The target was large ribosomal subunit protein uL11 from Rhizobium meliloti.

Target sequence: MAKKVAGQLKLQVKAGSANPSPPIGPALGQRGINIMEFCKAFNAATQEMEKGMPIPVVITYYQDKSFTFVMKQPPVSYFLKREAKVQAGSKTPGKAKAGSISKAQIRTIAEAKMKDLNAADIDGAMAMVEGSARSMGLEVTG

Starting binder sequence: SEFEREFRRLLRKYYNYFYRKLEKVARRMGKYRLMLRLAKKWKKKMYSEIDIEEIEEAFKGFPDSLVENYAKLYAEFYLYETYLDIERQ

The predicted pose of the binder on its target:
Amino acid sequence: MAKKVAGQLKLQVKAGSANPSPPIGPALGQRGINIMEFCKAFNAATQEMEKGMPIPVVITYYQDKSFTFVMKQPPVSYFLKREAKVQAGSKTPGKAKAGSISKAQIRTIAEAKMKDLNAADIDGAMAMVEGSARSMGLEVTG
Amino acid sequence: SEFEREFRRLLRKYYNYFYRKLEKVARRMGKYRLMLRLAKKWKKKMYSEIDIEEIEEAFKGFPDSLVENYAKLYAEFYLYETYLDIERQ
């Protein structure tokens, strides 16, 4: 018989680093989900990814306490921070708190995120990424 | 606090329970000395990663049985990681 959905839970979990500590463990424990089985499955599924990459996870859990999960692309802010850090180079004098990012870098991030974005085209996806960059205090060059 | 003392008691209880299971497995594998070393490493990691104040806040208003099950699974995770570490050697 088909399993009945009891609910959904959205978490952000670092690749290869799921463990029972807060916030992941208690969120699962409050819902009766087997924390260890989730951590084992997630860490196995992310073992070849860059460790520490923040992975949005949607967990569907059922009345029999079983679960499934799907992983989404990391948040745009993660990619922006990574790209801006690489771009900073030797000219990080320690007095500027914000970095810069180019339109080419924004396009690369937008293309990687297109699968998770509801944007109709690359131009819309780039606009969303650029907006996030400005909200973070990054200078857009390019 | 009373929560912290009880949670630590539960964590020790289930840690010892799973440790004894791991001991039997390690002896059958001929890797008892390795198990001793790796269990020490992972026990240290377990206690360094725990935040009992956050756990207490998260379980406010929940039955004691859920807290106990959480402590059990917390301990089980770290001893399972110890087992995997033994296998890799």

All structures and effects on binding described here came from a structure prediction model, and none was measured in a laboratory.

In the first mutant, F62Y+L73Q raised predicted binding over the starting design. Binder position 62, in a loop, rested against target Q30 whether it held phenylalanine or tyrosine. In the binder's fourth helix, L73 had only grazed target N34, I35 and M36, whereas Q73 packed against I35 and M36 and hydrogen-bonded to their backbone. An amide can satisfy exposed backbone groups as leucine cannot, which may explain the gain, although neither substitution was tested alone. The double mutant became the template, the best design so far and the basis for the next substitution.

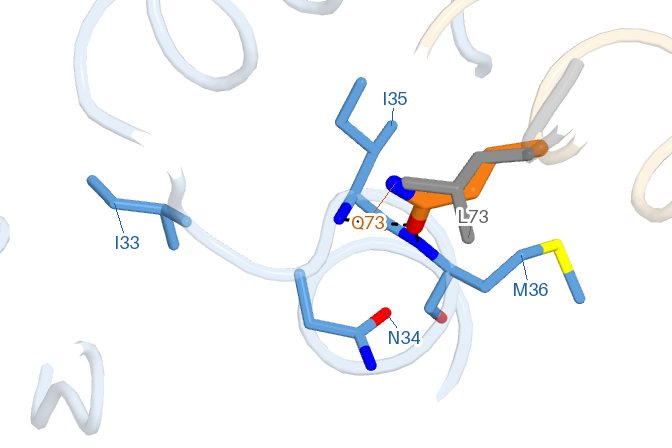
Binder substitution L73Q, with the old side chain in gray, the new one in orange, and target I33, N34, I35 and M36 in blue. Dashes in these pictures mark polar contacts in a single prediction; some don't hold up in repeat predictions, and the text doesn't count them.

The E76I mutant was expected to bind about as well as the template. Both side chains at this fourth-helix position lay against target M36. Isoleucine might seem the better partner for a methionine, but binder F77 and Y80 lost their own contacts with M36, perhaps offsetting any benefit. The template kept E76.

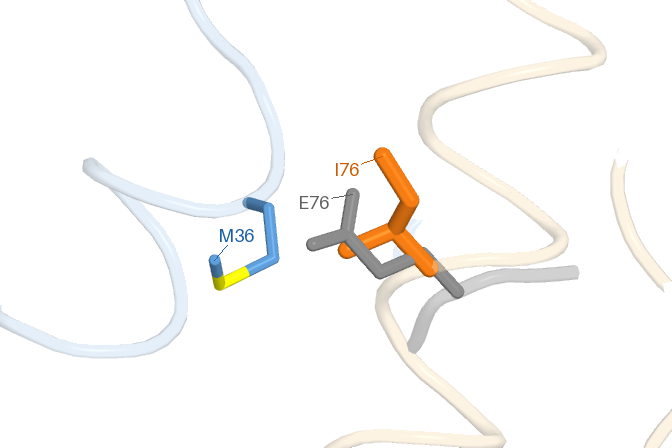
Binder substitution E76I beside target M36.

Placed in the template, F77H appeared unfavorable to modelled binding. From the fourth helix, F77 had touched target N19, P20, M36 and C39, and the smaller, more polar histidine no longer reached C39. Binder E76 and Y80 also came away from target M36, although binder Y78 gained a hydrogen bond to target N19. This largely nonpolar patch seemed to prefer a bigger, more hydrophobic ring, and F77 stayed.

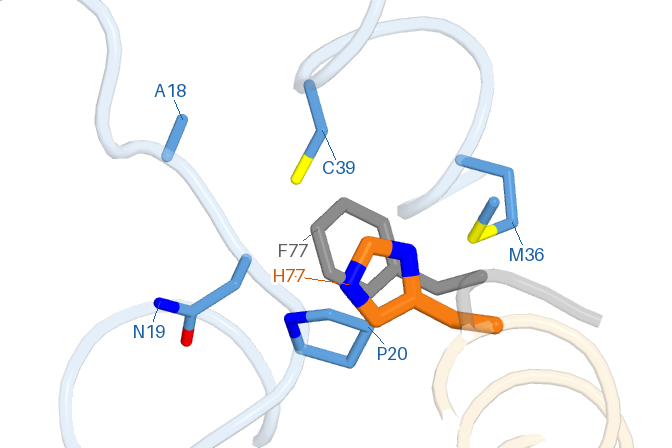
Binder substitution F77H among target A18, N19, P20, M36 and C39.

Between Y80Q and the template, the predicted advantage probably lay with the template. Y80, also in the fourth helix, had spanned target M36 and K40, while glutamine retained only M36. Losing the ring's contact with the lysine was a plausible cost, though binder F59 also parted from target G29 and Q30. The substitution was set aside.

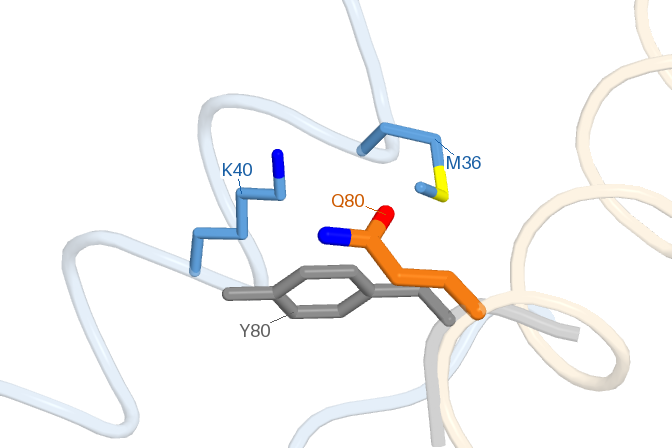
Binder substitution Y80Q with target M36 and K40.

With I55T, the binder was predicted to hold the target about as strongly as before. I55, in the third helix, had packed against target P22, which the shorter threonine only brushed. Close packing from this position therefore seemed dispensable, but with nothing gained the template kept I55.

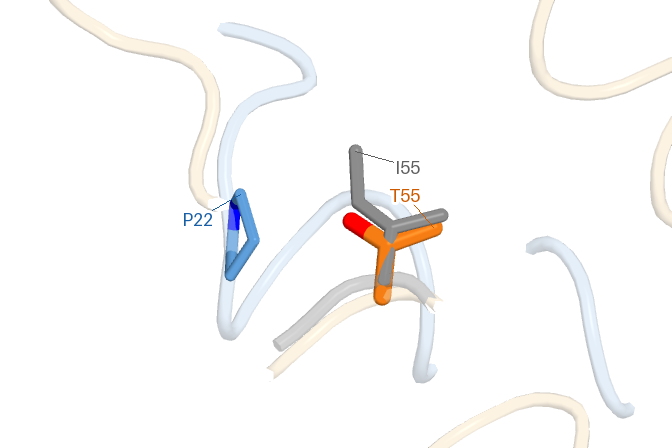
Binder substitution I55T next to target P22.

The Y70L mutant was one to drop, with weaker computed binding than the template. In the fourth helix, Y70 had packed against target G25, P26 and I35 while hydrogen-bonding to the backbone of target P20. Leucine, lacking both ring and hydroxyl, kept only the G25 contact. New contacts elsewhere, including a hydrogen bond from binder E49 to target N19, apparently could not replace a side chain that bridged the target's loop and helices.

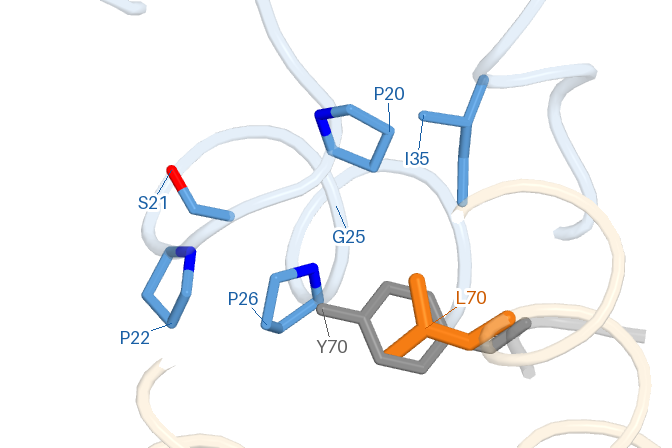
Binder substitution Y70L among target P20, S21, P22, G25, P26 and I35.

The substitution E49D raised predicted binding slightly. This second-helix residue sat at the edge of the interface, where glutamate had skimmed target N19 and S21, and aspartate skimmed those and P22. Elsewhere, binder Y74 exchanged its hydrogen bond to target S21 for packing, and binder Y78 met target P20. These small shifts did not clearly explain the gain. D49 was carried into the template.

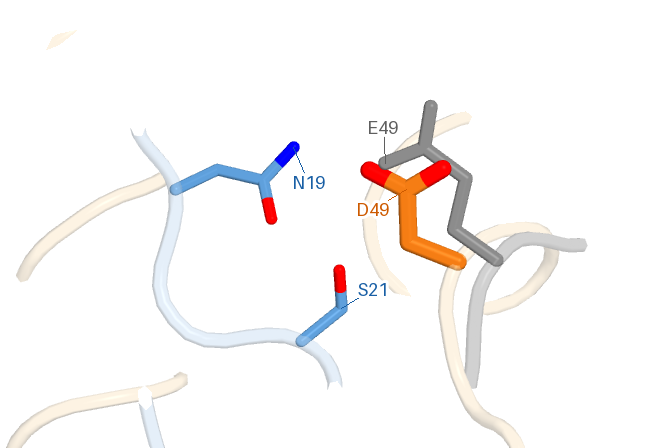
Binder substitution E49D near target N19 and S21.

The E54A mutant was expected to bind about as tightly as the updated template. Alanine at this third-helix position leaned on target P22 just as glutamate had, suggesting that the contact needed only the base of the side chain and not its charge. E54 was retained.

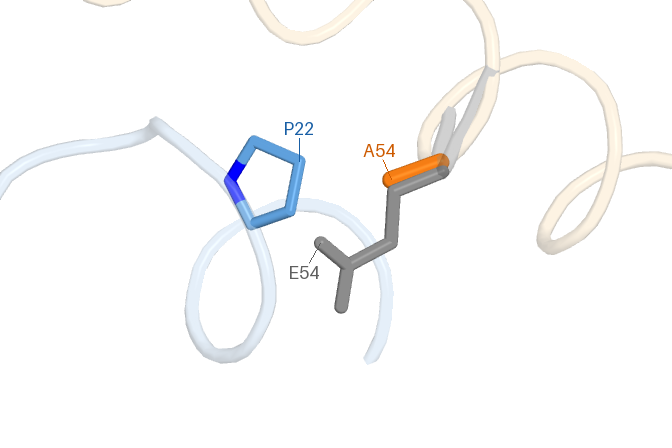
Binder substitution E54A beside target P22.

Introduced into the template, Y80D seemed inconsequential for predicted binding. Aspartate kept the contact with target M36 and replaced the ring's packing against target K40 with a salt bridge. Binder E81 paired with that lysine too. Charge pairing may have made up for the missing ring in a way that neutral glutamine could not, but the template kept Y80.

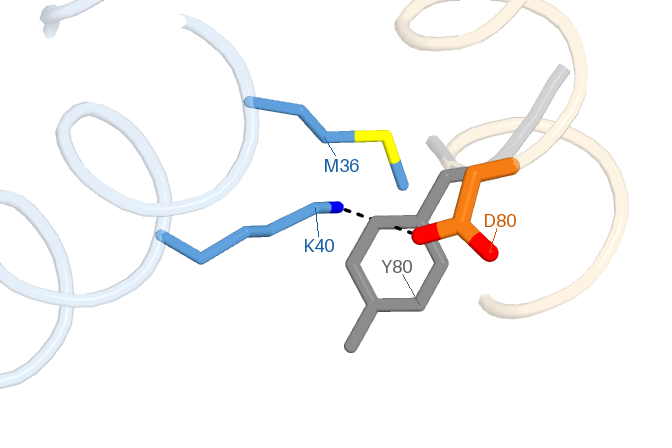
Binder substitution Y80D with target M36 and K40.

When Y62S was set against the template, the computed advantage went to the template. The loop tyrosine had rested on target Q30, whereas serine made no lasting contact with the target. Serine was presumably too short to cover Q30, and it was not adopted.

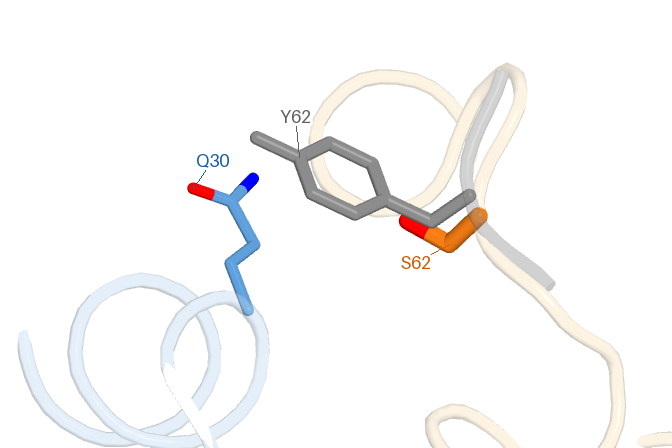
Binder substitution Y62S near target Q30.

Given Y62T, the binder was predicted to bind about as strongly as the template. Threonine also lost steady contact with the target, so the missing ring could not by itself account for the serine result. Here binder A58 picked up packing against target Q30 as binder F59 lost it, while binder Q73 and F77 gained packing against target M36 and A18, respectively. Those adjustments may have compensated. Y62 remained in the template.

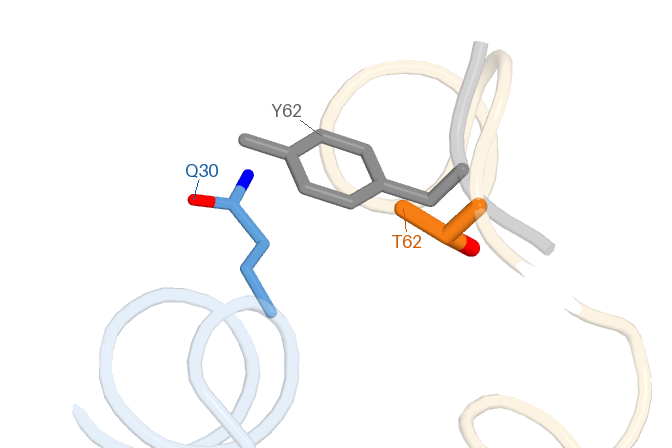
Binder substitution Y62T near target Q30.

The A58H+F59Y mutant was dropped, since it was modelled to bind worse than the template. Both positions lay in the third helix. Histidine preserved alanine's contact with target P26 and its backbone hydrogen bond to target Q30. F59, however, had covered target P26, G29 and Q30, and tyrosine touched only P26. The added hydroxyl may have fitted poorly against this helix, or the bulkier histidine may have disturbed the packing; the paired change could not distinguish these possibilities.

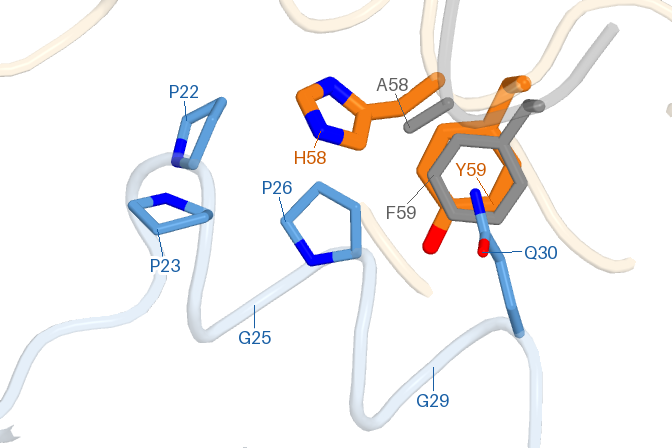
Binder substitutions A58H+F59Y with target P22, P23, G25, P26, G29 and Q30.

The substitution Q73E kept predicted binding steady. Glutamate reproduced glutamine's hydrogen bonds to the backbone of target I35 and M36, along with its packing against I35. Both side chains carry an oxygen that can accept a hydrogen bond from a backbone NH, so an acceptor at this reach seemed to matter more than charge. The template kept Q73.

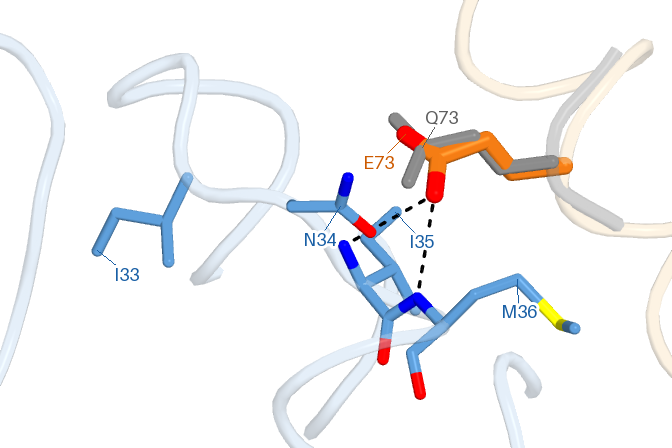
Binder substitution Q73E beside target I33, N34, I35 and M36.

The Y74I mutant was expected to bind less tightly than the template. From the fourth helix, Y74 had lain across target P20 and S21, while isoleucine reached only P20. A flat aromatic ring often fits well against proline, and the shorter, branched side chain probably covered this loop less effectively. The substitution was discarded.

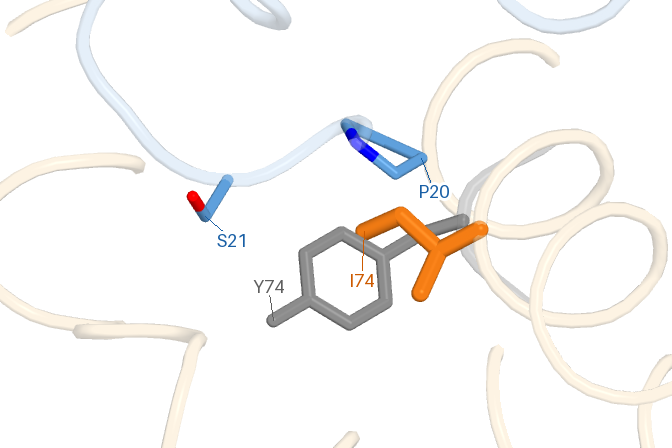
Binder substitution Y74I with target P20 and S21.

In the template, L34K appeared to make little difference to computed binding. Neither leucine nor lysine at this position in the binder's second helix made persistent contact with the target, which likely explained why the new charge was tolerated. The binder kept L34.

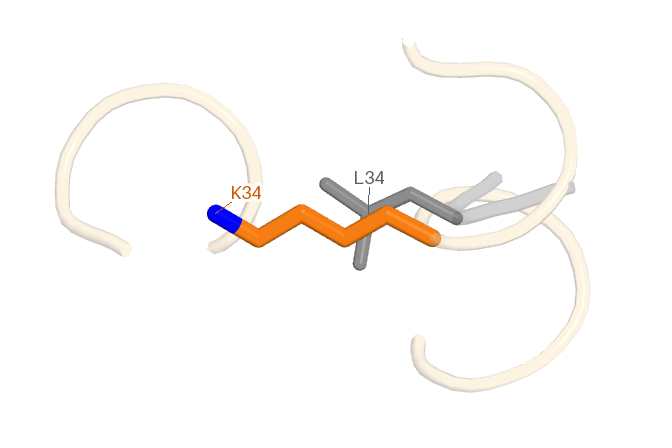
Binder substitution L34K, with no target residue near enough to be drawn.

Between F77W and the template, a slight predicted advantage went to the mutant. Tryptophan kept phenylalanine's contacts with target N19, P20, M36 and C39 and extended to K40. Together with the histidine result, this suggested that the patch rewarded a broad hydrophobic ring. Binder A58 and Y78 lost their packing against target P26 and P20, respectively, which may have limited the gain. W77 entered the template.

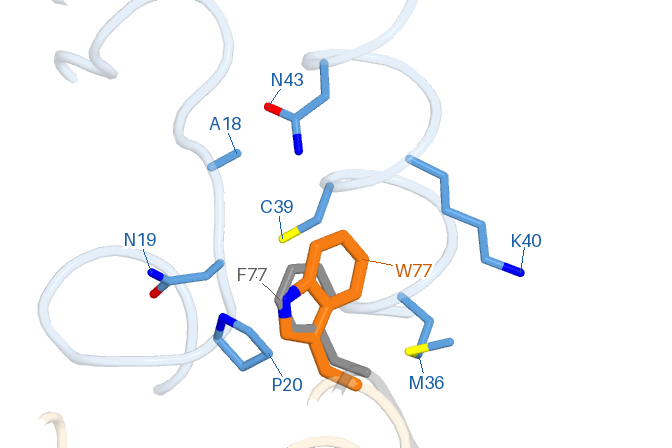
Binder substitution F77W among target A18, N19, P20, M36, C39, K40 and N43.

With L66T, the binder was predicted to bind about as strongly as this new template. L66, in the fourth helix, had pressed against target Q30, whereas threonine only grazed target G29. Binder A58 regained target P26 while binder F59 lost target G29, so the changes may have roughly balanced. L66 was kept.

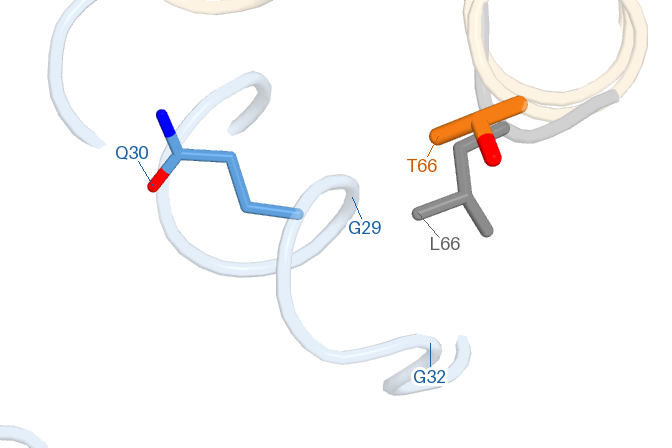
Binder substitution L66T near target G29, Q30 and G32.

The best design in the series carried E49D+F62Y+L73Q+F77W. It ranked far above the starting design in predicted binding, and its interface was modelled with moderate confidence.

Final binder sequence: SEFEREFRRLLRKYYNYFYRKLEKVARRMGKYRLMLRLAKKWKKKMYSDIDIEEIEEAFKGYPDSLVENYAKQYAEWYLYETYLDIERQ

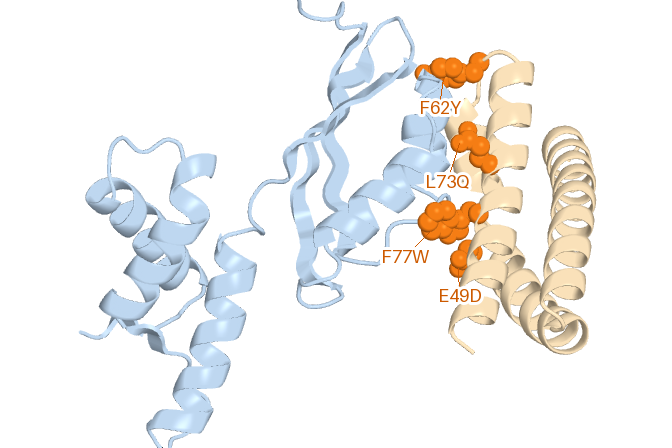
The whole final complex, with the target in pale blue, the binder in pale orange, and side chains that differ from the start as orange spheres.

Overall, the predictions favored a binder whose fourth helix laid aromatic side chains over the target's proline-rich loop and neighboring helices. Binder position 70 did best with tyrosine, which combined packing with a hydrogen bond to the backbone of target P20. Position 74 favored tyrosine over target P20 and S21, and position 77 a large hydrophobic ring against target P20, M36 and C39, with tryptophan slightly ahead of phenylalanine. Glutamine and glutamate served about equally at binder position 73, bonding to the backbone of target I35 and M36.

Around that core, the favored designs kept binder A58, F59 and Y62 along the target helix bearing P26, G29 and Q30, and aspartate had a slight edge at binder position 49. Position 80 appeared to want a side chain that engaged target K40, through either a ring or a negative charge. Binder positions 34, 54, 55, 66 and 76 tolerated the substitutions tried, without predicted benefit. The predictions argued against replacing the central aromatics with smaller side chains, as in Y70L, Y74I and F77H. They also disfavored serine at binder position 62 (though threonine was tolerated), the pair A58H+F59Y and, less certainly, Y80Q.